# Fitting a nanobody to a DUF3293 protein

How does a binder cover a surface that mixes oily side chains, charged groups and exposed backbone? Burying the oily parts is favorable, but polar groups that lose their water need new partners. That is the problem at this site on a DUF3293 domain-containing protein from a Verrucomicrobiaceae bacterium.

Target: MSHSDFQRMAGAYSKARFKDVILPAGELPDSFAVVTAWNPDGNVLSPEENELHGRDLSERLNTLGLVHFPVTGYDPASPHGEPGFGISCDSGTAISLGKEFSQIAIFVIRSGMVHLVSCGDGRDFVELRPWSEMCD

Starting nanobody: QVQLVESGGGLVQAGGSLRLSCTASGRLSSSYYMAWFRQAPGKEREFLATVSWSDGSTYYMDSVKGRFTISRDKGKNTVYLQMDSLKPEDTAVYYCTAFSLISPGAAYWGQGTQVTVSS

The two are predicted to dock like this:
Amino acid sequence: MSHSDFQRMAGAYSKARFKDVILPAGELPDSFAVVTAWNPDGNVLSPEENELHGRDLSERLNTLGLVHFPVTGYDPASPHGEPGFGISCDSGTAISLGKEFSQIAIFVIRSGMVHLVSCGDGRDFVELRPWSEMCD
Amino acid sequence: QVQLVESGGGLVQAGGSLRLSCTASGRLSSSYYMAWFRQAPGKEREFLATVSWSDGSTYYMDSVKGRFTISRDKGKNTVYLQMDSLKPEDTAVYYCTAFSLISPGAAYWGQGTQVTVSS
Repeated sequence: MSHSDFQRMAGAYSKARFKDVILPAGELPDSFAVVTAWNPDGNVLSPEENELHGRDLSERLNTLGLVHFPVTGYDPASPHGEPGFGISCDSGTAISLGKEFSQIAIFVIRSGMVHLVSCGDGRDFVELRPWSEMCD
Repeated sequence: QVQLVESGGGLVQAGGSLRLSCTASGRLSSSYYMAWFRQAPGKEREFLATVSWSDGSTYYMDSVKGRFTISRDKGKNTVYLQMDSLKPEDTAVYYCTAFSLISPGAAYWGQGTQVTVSS
């Protein structure tokens, strides 16, 4: 998918929701990313396989010393979510992590606004909706 | 893992209708969305519409809203694009894809089906 594909699909991606957020200090960071290791390269895997990838991401975040917290992305039309992490880091680091874990795109939150960001060559941010409207 | 095969393209006169189908091999996750894209010669590929595999909810681009209808039949593992009031500008190769809202981006694409609308 290109940047223009993501831009045109912004209305569809705005239906995504976030839940199970556990903030260590009780405050949402002003800038963070939501990254999952589930379904690398967009290939749907079993929950057991995806949980192993999630543990690899958690271990990687700990090794890098990055502040992170649980975040589960979900589609309100579906009974299941995809566990991931909110990560307090710059967008360049977040994109590099997304690439490392074979994610096509990630979410970046800046000043309360959720953006969709391609992990390819694009650094263009596709604005979605306020985090307060997408988070449970 | 999942293969998508489009069908139903062809030549049609302006003002006519076509119904495209996209059949998936294997099972699609309930968290998936199915989408239709098209690409006209010399143009960028453009997103048209999407449908939730789970509950059938839809989203359309303004350029096709009211003329195109996306739907799915979970029992047949198939997504459809009903195209009415076709115009020469709708001439393109039509592609289906599958994606997740939470792991954004499409991993599965069909080979495409040609739609040609003559005046």

Numbering is sequential along each chain, with no antibody scheme. All structures and outcomes here are predictions, not measurements, and real binding may differ.

The nanobody meets the target through its framework and its loops CDR1, CDR2 and CDR3. Each mutant is made from, and compared with, the current lead, meaning the best design so far.

## Ser52Phe

Ser52, in the binder's CDR2, only grazes target Ala77. With phenylalanine here, the nanobody is far less likely to bind, by the model. No reliable bound arrangement emerges, possibly because the ring needs more room than this spot offers. The starting design remains the current lead.

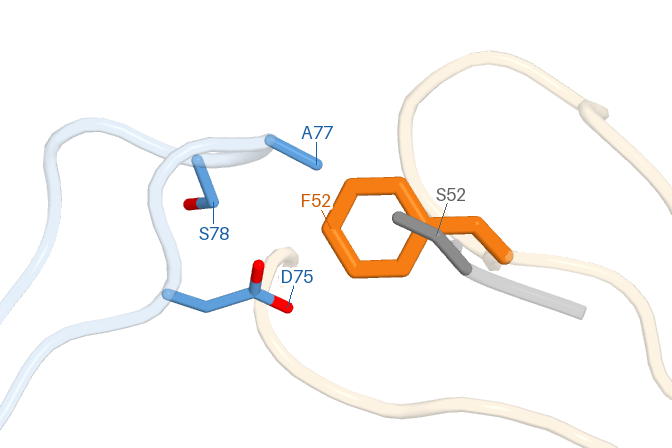
Ser52Phe near target Asp75, Ala77 and Ser78, with the old side chain gray, the new one orange and target residues blue. The close-ups each come from a single predicted structure, whose polar contacts are dashed; the text goes by what most predictions agree on, which may be fewer bonds.

## Ala106Ile

Ala106 in CDR3 rests against target Met1. Replacing it with isoleucine is predicted to be very helpful, and this mutant becomes the current lead. Ile106 reaches target Met9 as well as Met1, while binder Ser54 gains contact with target Ser78. The larger side chain probably buries more hydrophobic surface against the methionines.

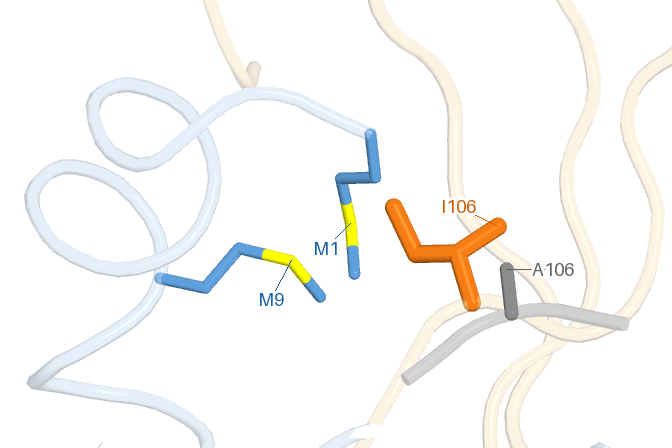
Ala106Ile with target Met1 and Met9.

## Tyr108His

Tyr108 in CDR3 hydrogen-bonds to target Asn43. Histidine is predicted to be harmful, so tyrosine stays. The new residue bonds to the backbone of target Gly42 instead, and its smaller ring may fit this edge less well.

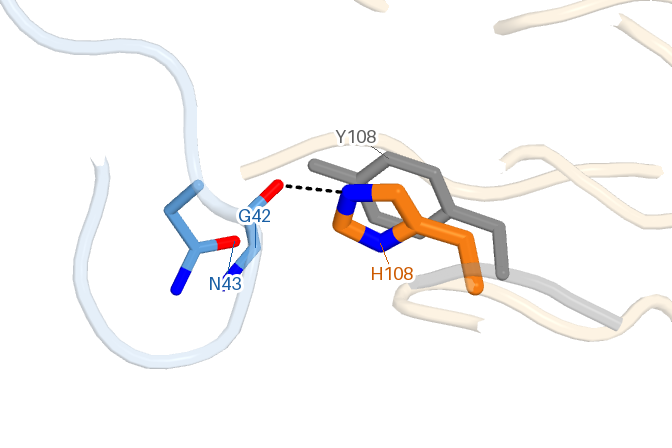
Tyr108His beside target Gly42 and Asn43.

## Leu101Ala

Leu101 in CDR3 nestles among target Tyr13, Lys15, Ala16 and Asp75. By the model, trimming it to alanine makes binding far less likely, and the edit is dropped. The nanobody can no longer be placed with confidence, plausibly because a methyl group leaves leucine's space mostly empty.

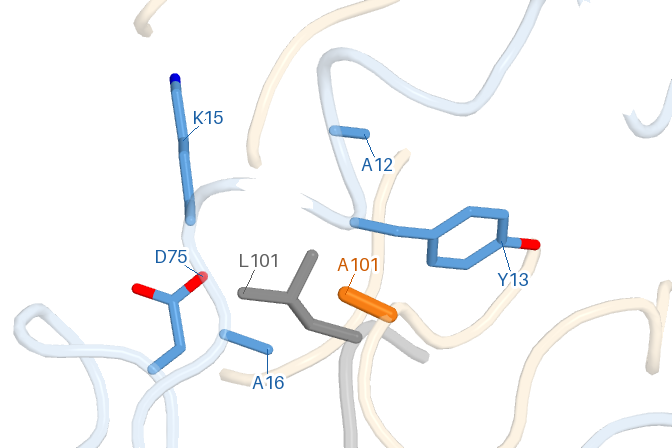
Leu101Ala among target Ala12, Tyr13, Lys15, Ala16 and Asp75.

## Tyr32Lys

In CDR1, Tyr32 hydrogen-bonds to the backbone of target Gly42 and leans on Val44. The lysine mutant is less likely to bind, by the model, and is set aside. It keeps the hydrogen bond but loses Val44, suggesting that the ring's packing matters. A new contact between binder Ile102 and target Gly81 does not appear to compensate.

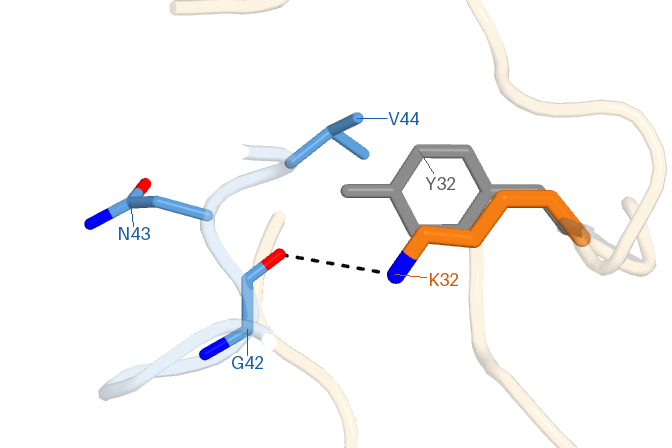
Tyr32Lys with target Gly42, Asn43 and Val44.

## Ser54Asn

Ser54 in CDR2 hydrogen-bonds to the backbone of target Ala77 and touches Ser78. Asparagine is predicted to be harmless but no improvement, so the current lead stands. The backbone bond survives, while the Ser78 contact disappears, as does one between binder Tyr59 and target Ala12. Neither seems decisive here.

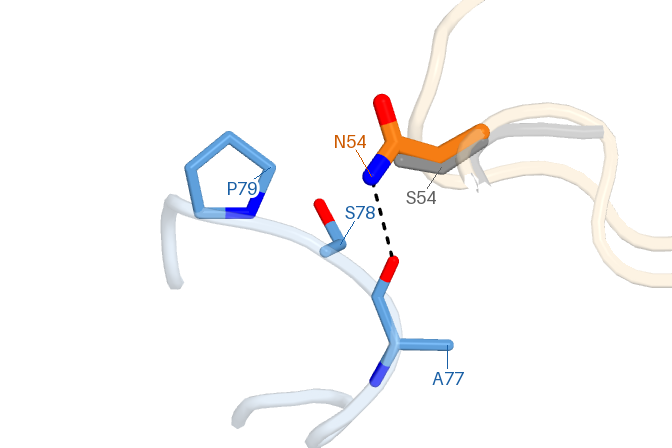
Ser54Asn next to target Ala77, Ser78 and Pro79.

## Tyr33Ile

Tyr33 in CDR1 lies against target Asp75 and hydrogen-bonds to it. The edit to isoleucine is predicted to be harmful and is not kept. Ile33 hardly reaches Asp75, and binder Tyr59 loses target Ala12. A shorter, purely hydrocarbon side chain is probably a poor partner for a carboxylate.

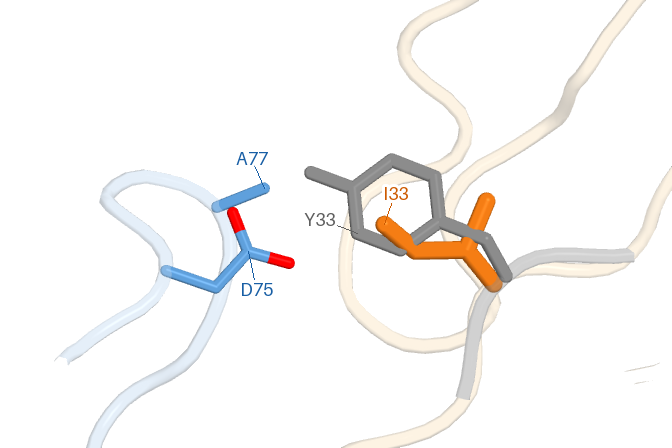
Tyr33Ile with target Asp75 and Ala77.

## Leu101Phe

This edit puts phenylalanine where CDR3's Leu101 meets target Tyr13, Lys15, Ala16 and Asp75. Binding becomes far less likely, by the model, so leucine stays. There is no trustworthy complex to inspect, but together with the alanine result, this suggests a recess that needs filling yet cannot take a broad, rigid ring.

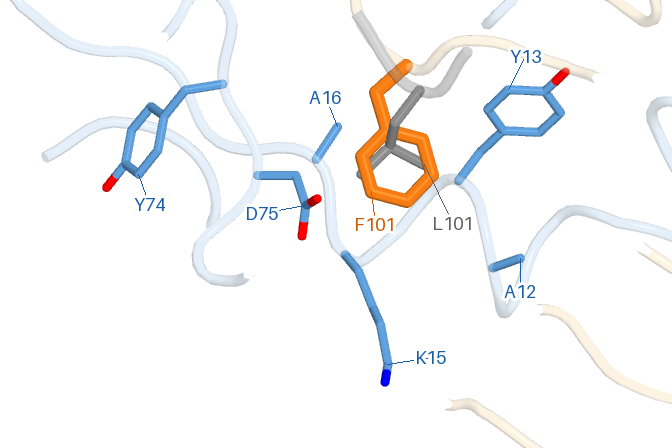
Leu101Phe among target Ala12, Tyr13, Lys15, Ala16, Tyr74 and Asp75.

## Ile106Leu

Ile106 in CDR3, which touches target Met1 and Met9, becomes its isomer leucine. The swap is predicted to be very harmful and is discarded. Leu106 still touches both methionines, although binder Tyr59 loses target Ala12. These contacts do not explain so large an effect, and the position of the side chain's branch may matter.

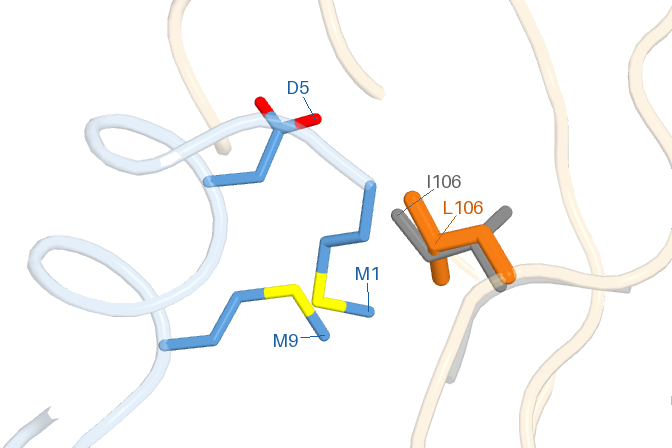
Ile106Leu with target Met1, Asp5 and Met9.

## Ile102His

Ile102 in CDR3 lies across target Gly73, Tyr74, Asp75 and Glu82. By the model, the histidine mutant is far less likely to bind, leaving the current lead unchanged. Its position on the target is uncertain. A flat, polar ring may be unable to reproduce isoleucine's fit against these strands.

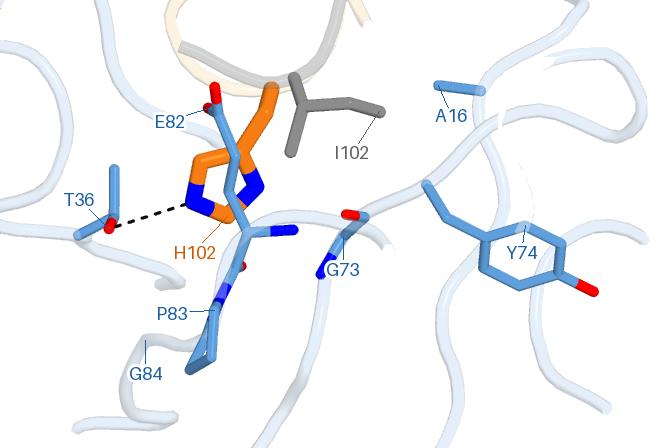
Ile102His amid target residues including Ala16, Gly73, Tyr74 and Glu82.

## Ser29Glu

Ser29 in CDR1 touches target Val44. Glutamate leaves the nanobody about as likely to bind, by the model, and is not adopted. The Val44 contact persists, and binder Thr58 gains a backbone hydrogen bond to target Lys15. The added charge may simply remain in water.

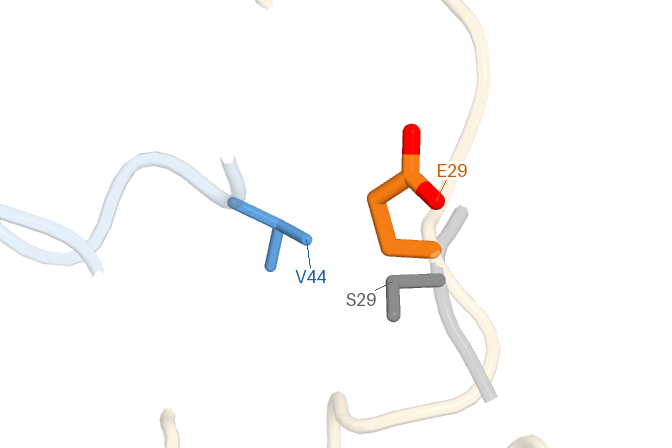
Ser29Glu beside target Val44.

## Ala107Val

Ala107 in CDR3 sits against target Gly42. Valine is predicted to be helpful and joins Ile106 in the current lead. Val107 still touches Gly42, while binder Ile102 gains target Ala16 and binder Tyr108 loses its bond to target Asn43. The contacts give no clear explanation, though a branched residue might steady the loop.

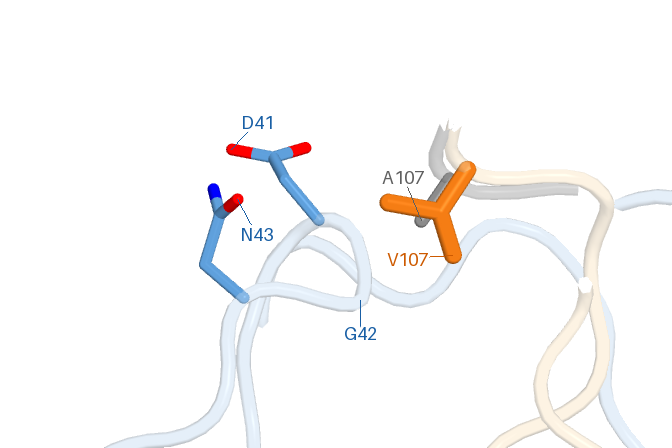
Ala107Val with target Asp41, Gly42 and Asn43.

## Ser100Arg

In the current lead, CDR3's Ser100 makes a backbone hydrogen bond to target Tyr13. The arginine mutant is more likely to bind, by the model, and takes over as the current lead. Arg100 keeps that bond, extends along target Asn39 and Gly42, and forms a salt bridge with Glu82. Its reach and complementary charge probably both contribute, even as binder Ile102 loses target Asp75.

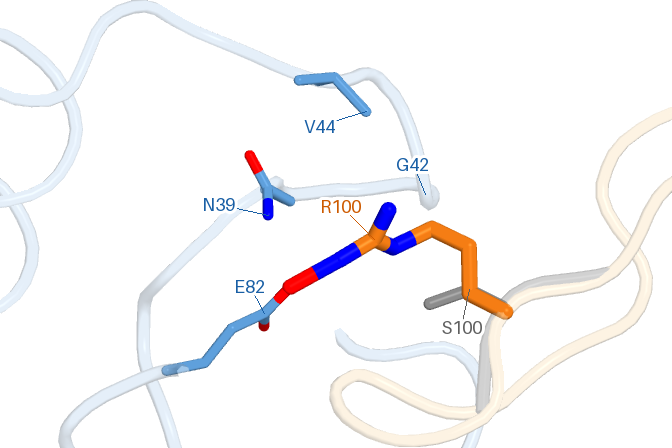
Ser100Arg with target Asn39, Gly42, Val44 and Glu82.

## Ser54Ala

This edit removes the hydroxyl from CDR2's Ser54, which bonds to the backbone of target Ala77 and touches Ser78. It is predicted to be harmless, with no gain, so serine stays. Ala54 retains only the Ser78 contact, and binder Glu44 gains a hydrogen bond to target Ser2. The Ala77 bond therefore looks dispensable.

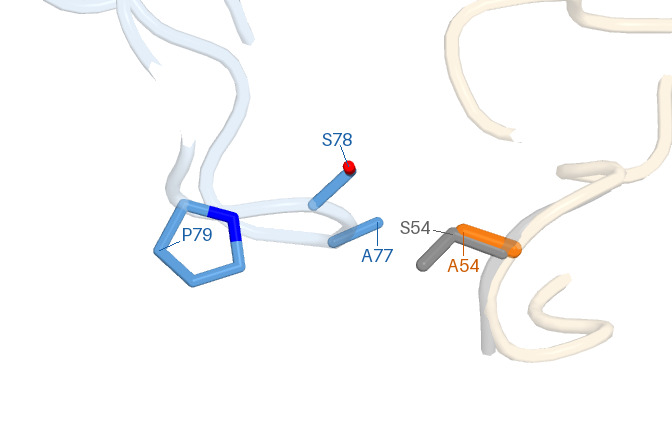
Ser54Ala next to target Ala77, Ser78 and Pro79.

## Ser29Lys

Lysine replaces CDR1's Ser29, which touches target Val44. The predicted effect is neutral, and the current lead is retained. Lys29 also touches Val44. Tolerance of either charge suggests that this position is largely exposed to water.

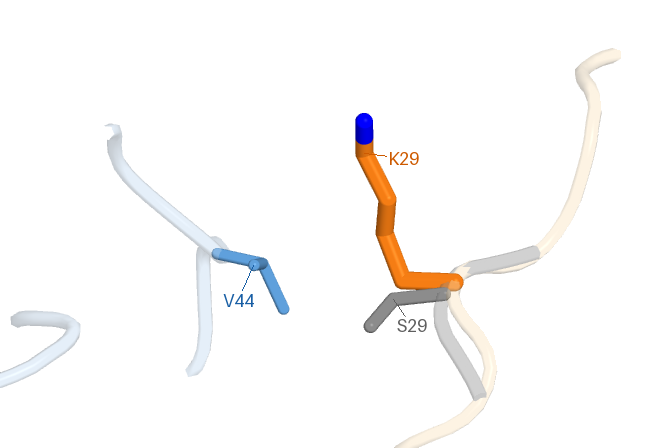
Ser29Lys beside target Val44.

## Ser100Arg + Ala106Ile + Ala107Val

The best design overall carries these three CDR3 edits and is far more likely to bind than the starting nanobody, by the model.

Final design: QVQLVESGGGLVQAGGSLRLSCTASGRLSSSYYMAWFRQAPGKEREFLATVSWSDGSTYYMDSVKGRFTISRDKGKNTVYLQMDSLKPEDTAVYYCTAFRLISPGIVYWGQGTQVTVSS

Its interface is predicted with confidence. Binder Ile106 now rests against target Asp5, Phe6 and Met9, and binder Tyr108 again bonds to target Asn43.

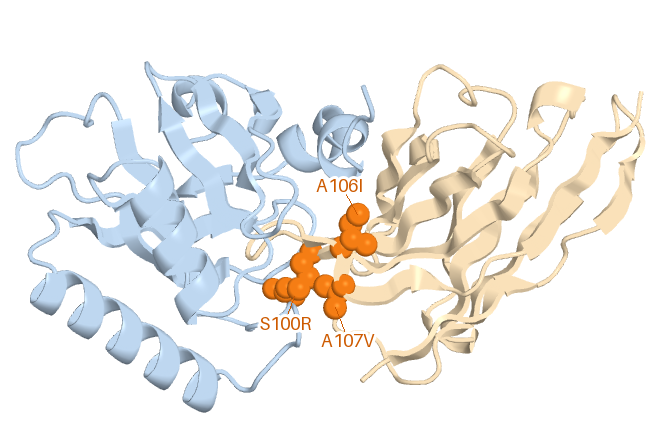
The final complex, with the target pale blue, the binder pale orange and side chains that differ from the start as orange spheres.

## What this target wants

The predictions favor a CDR3 with closely fitted aliphatic side chains: leucine at 101, isoleucine at 102 and 106, and valine at 107. Around them, they favor Arg100 facing target Glu82, and tyrosines at binder positions 32, 33 and 108, where packing and hydrogen bonding are both possible.

Binder Phe37, Phe47 and Phe99 cover target Met9, binder Pro104 meets target Tyr13 and Phe107, and binder Glu44 and Arg45 pair with target Arg8 and Asp5. No mutant tests those contributions.

Binder positions 29 and 54 tolerate the replacements tried, without predicted benefit. The model disfavors a bulky ring at 52, shrinking or enlarging Leu101, histidine at 102, and the tested replacements of the tyrosines. Even leucine at 106 fares badly, so shape appears to matter here as well as hydrophobicity.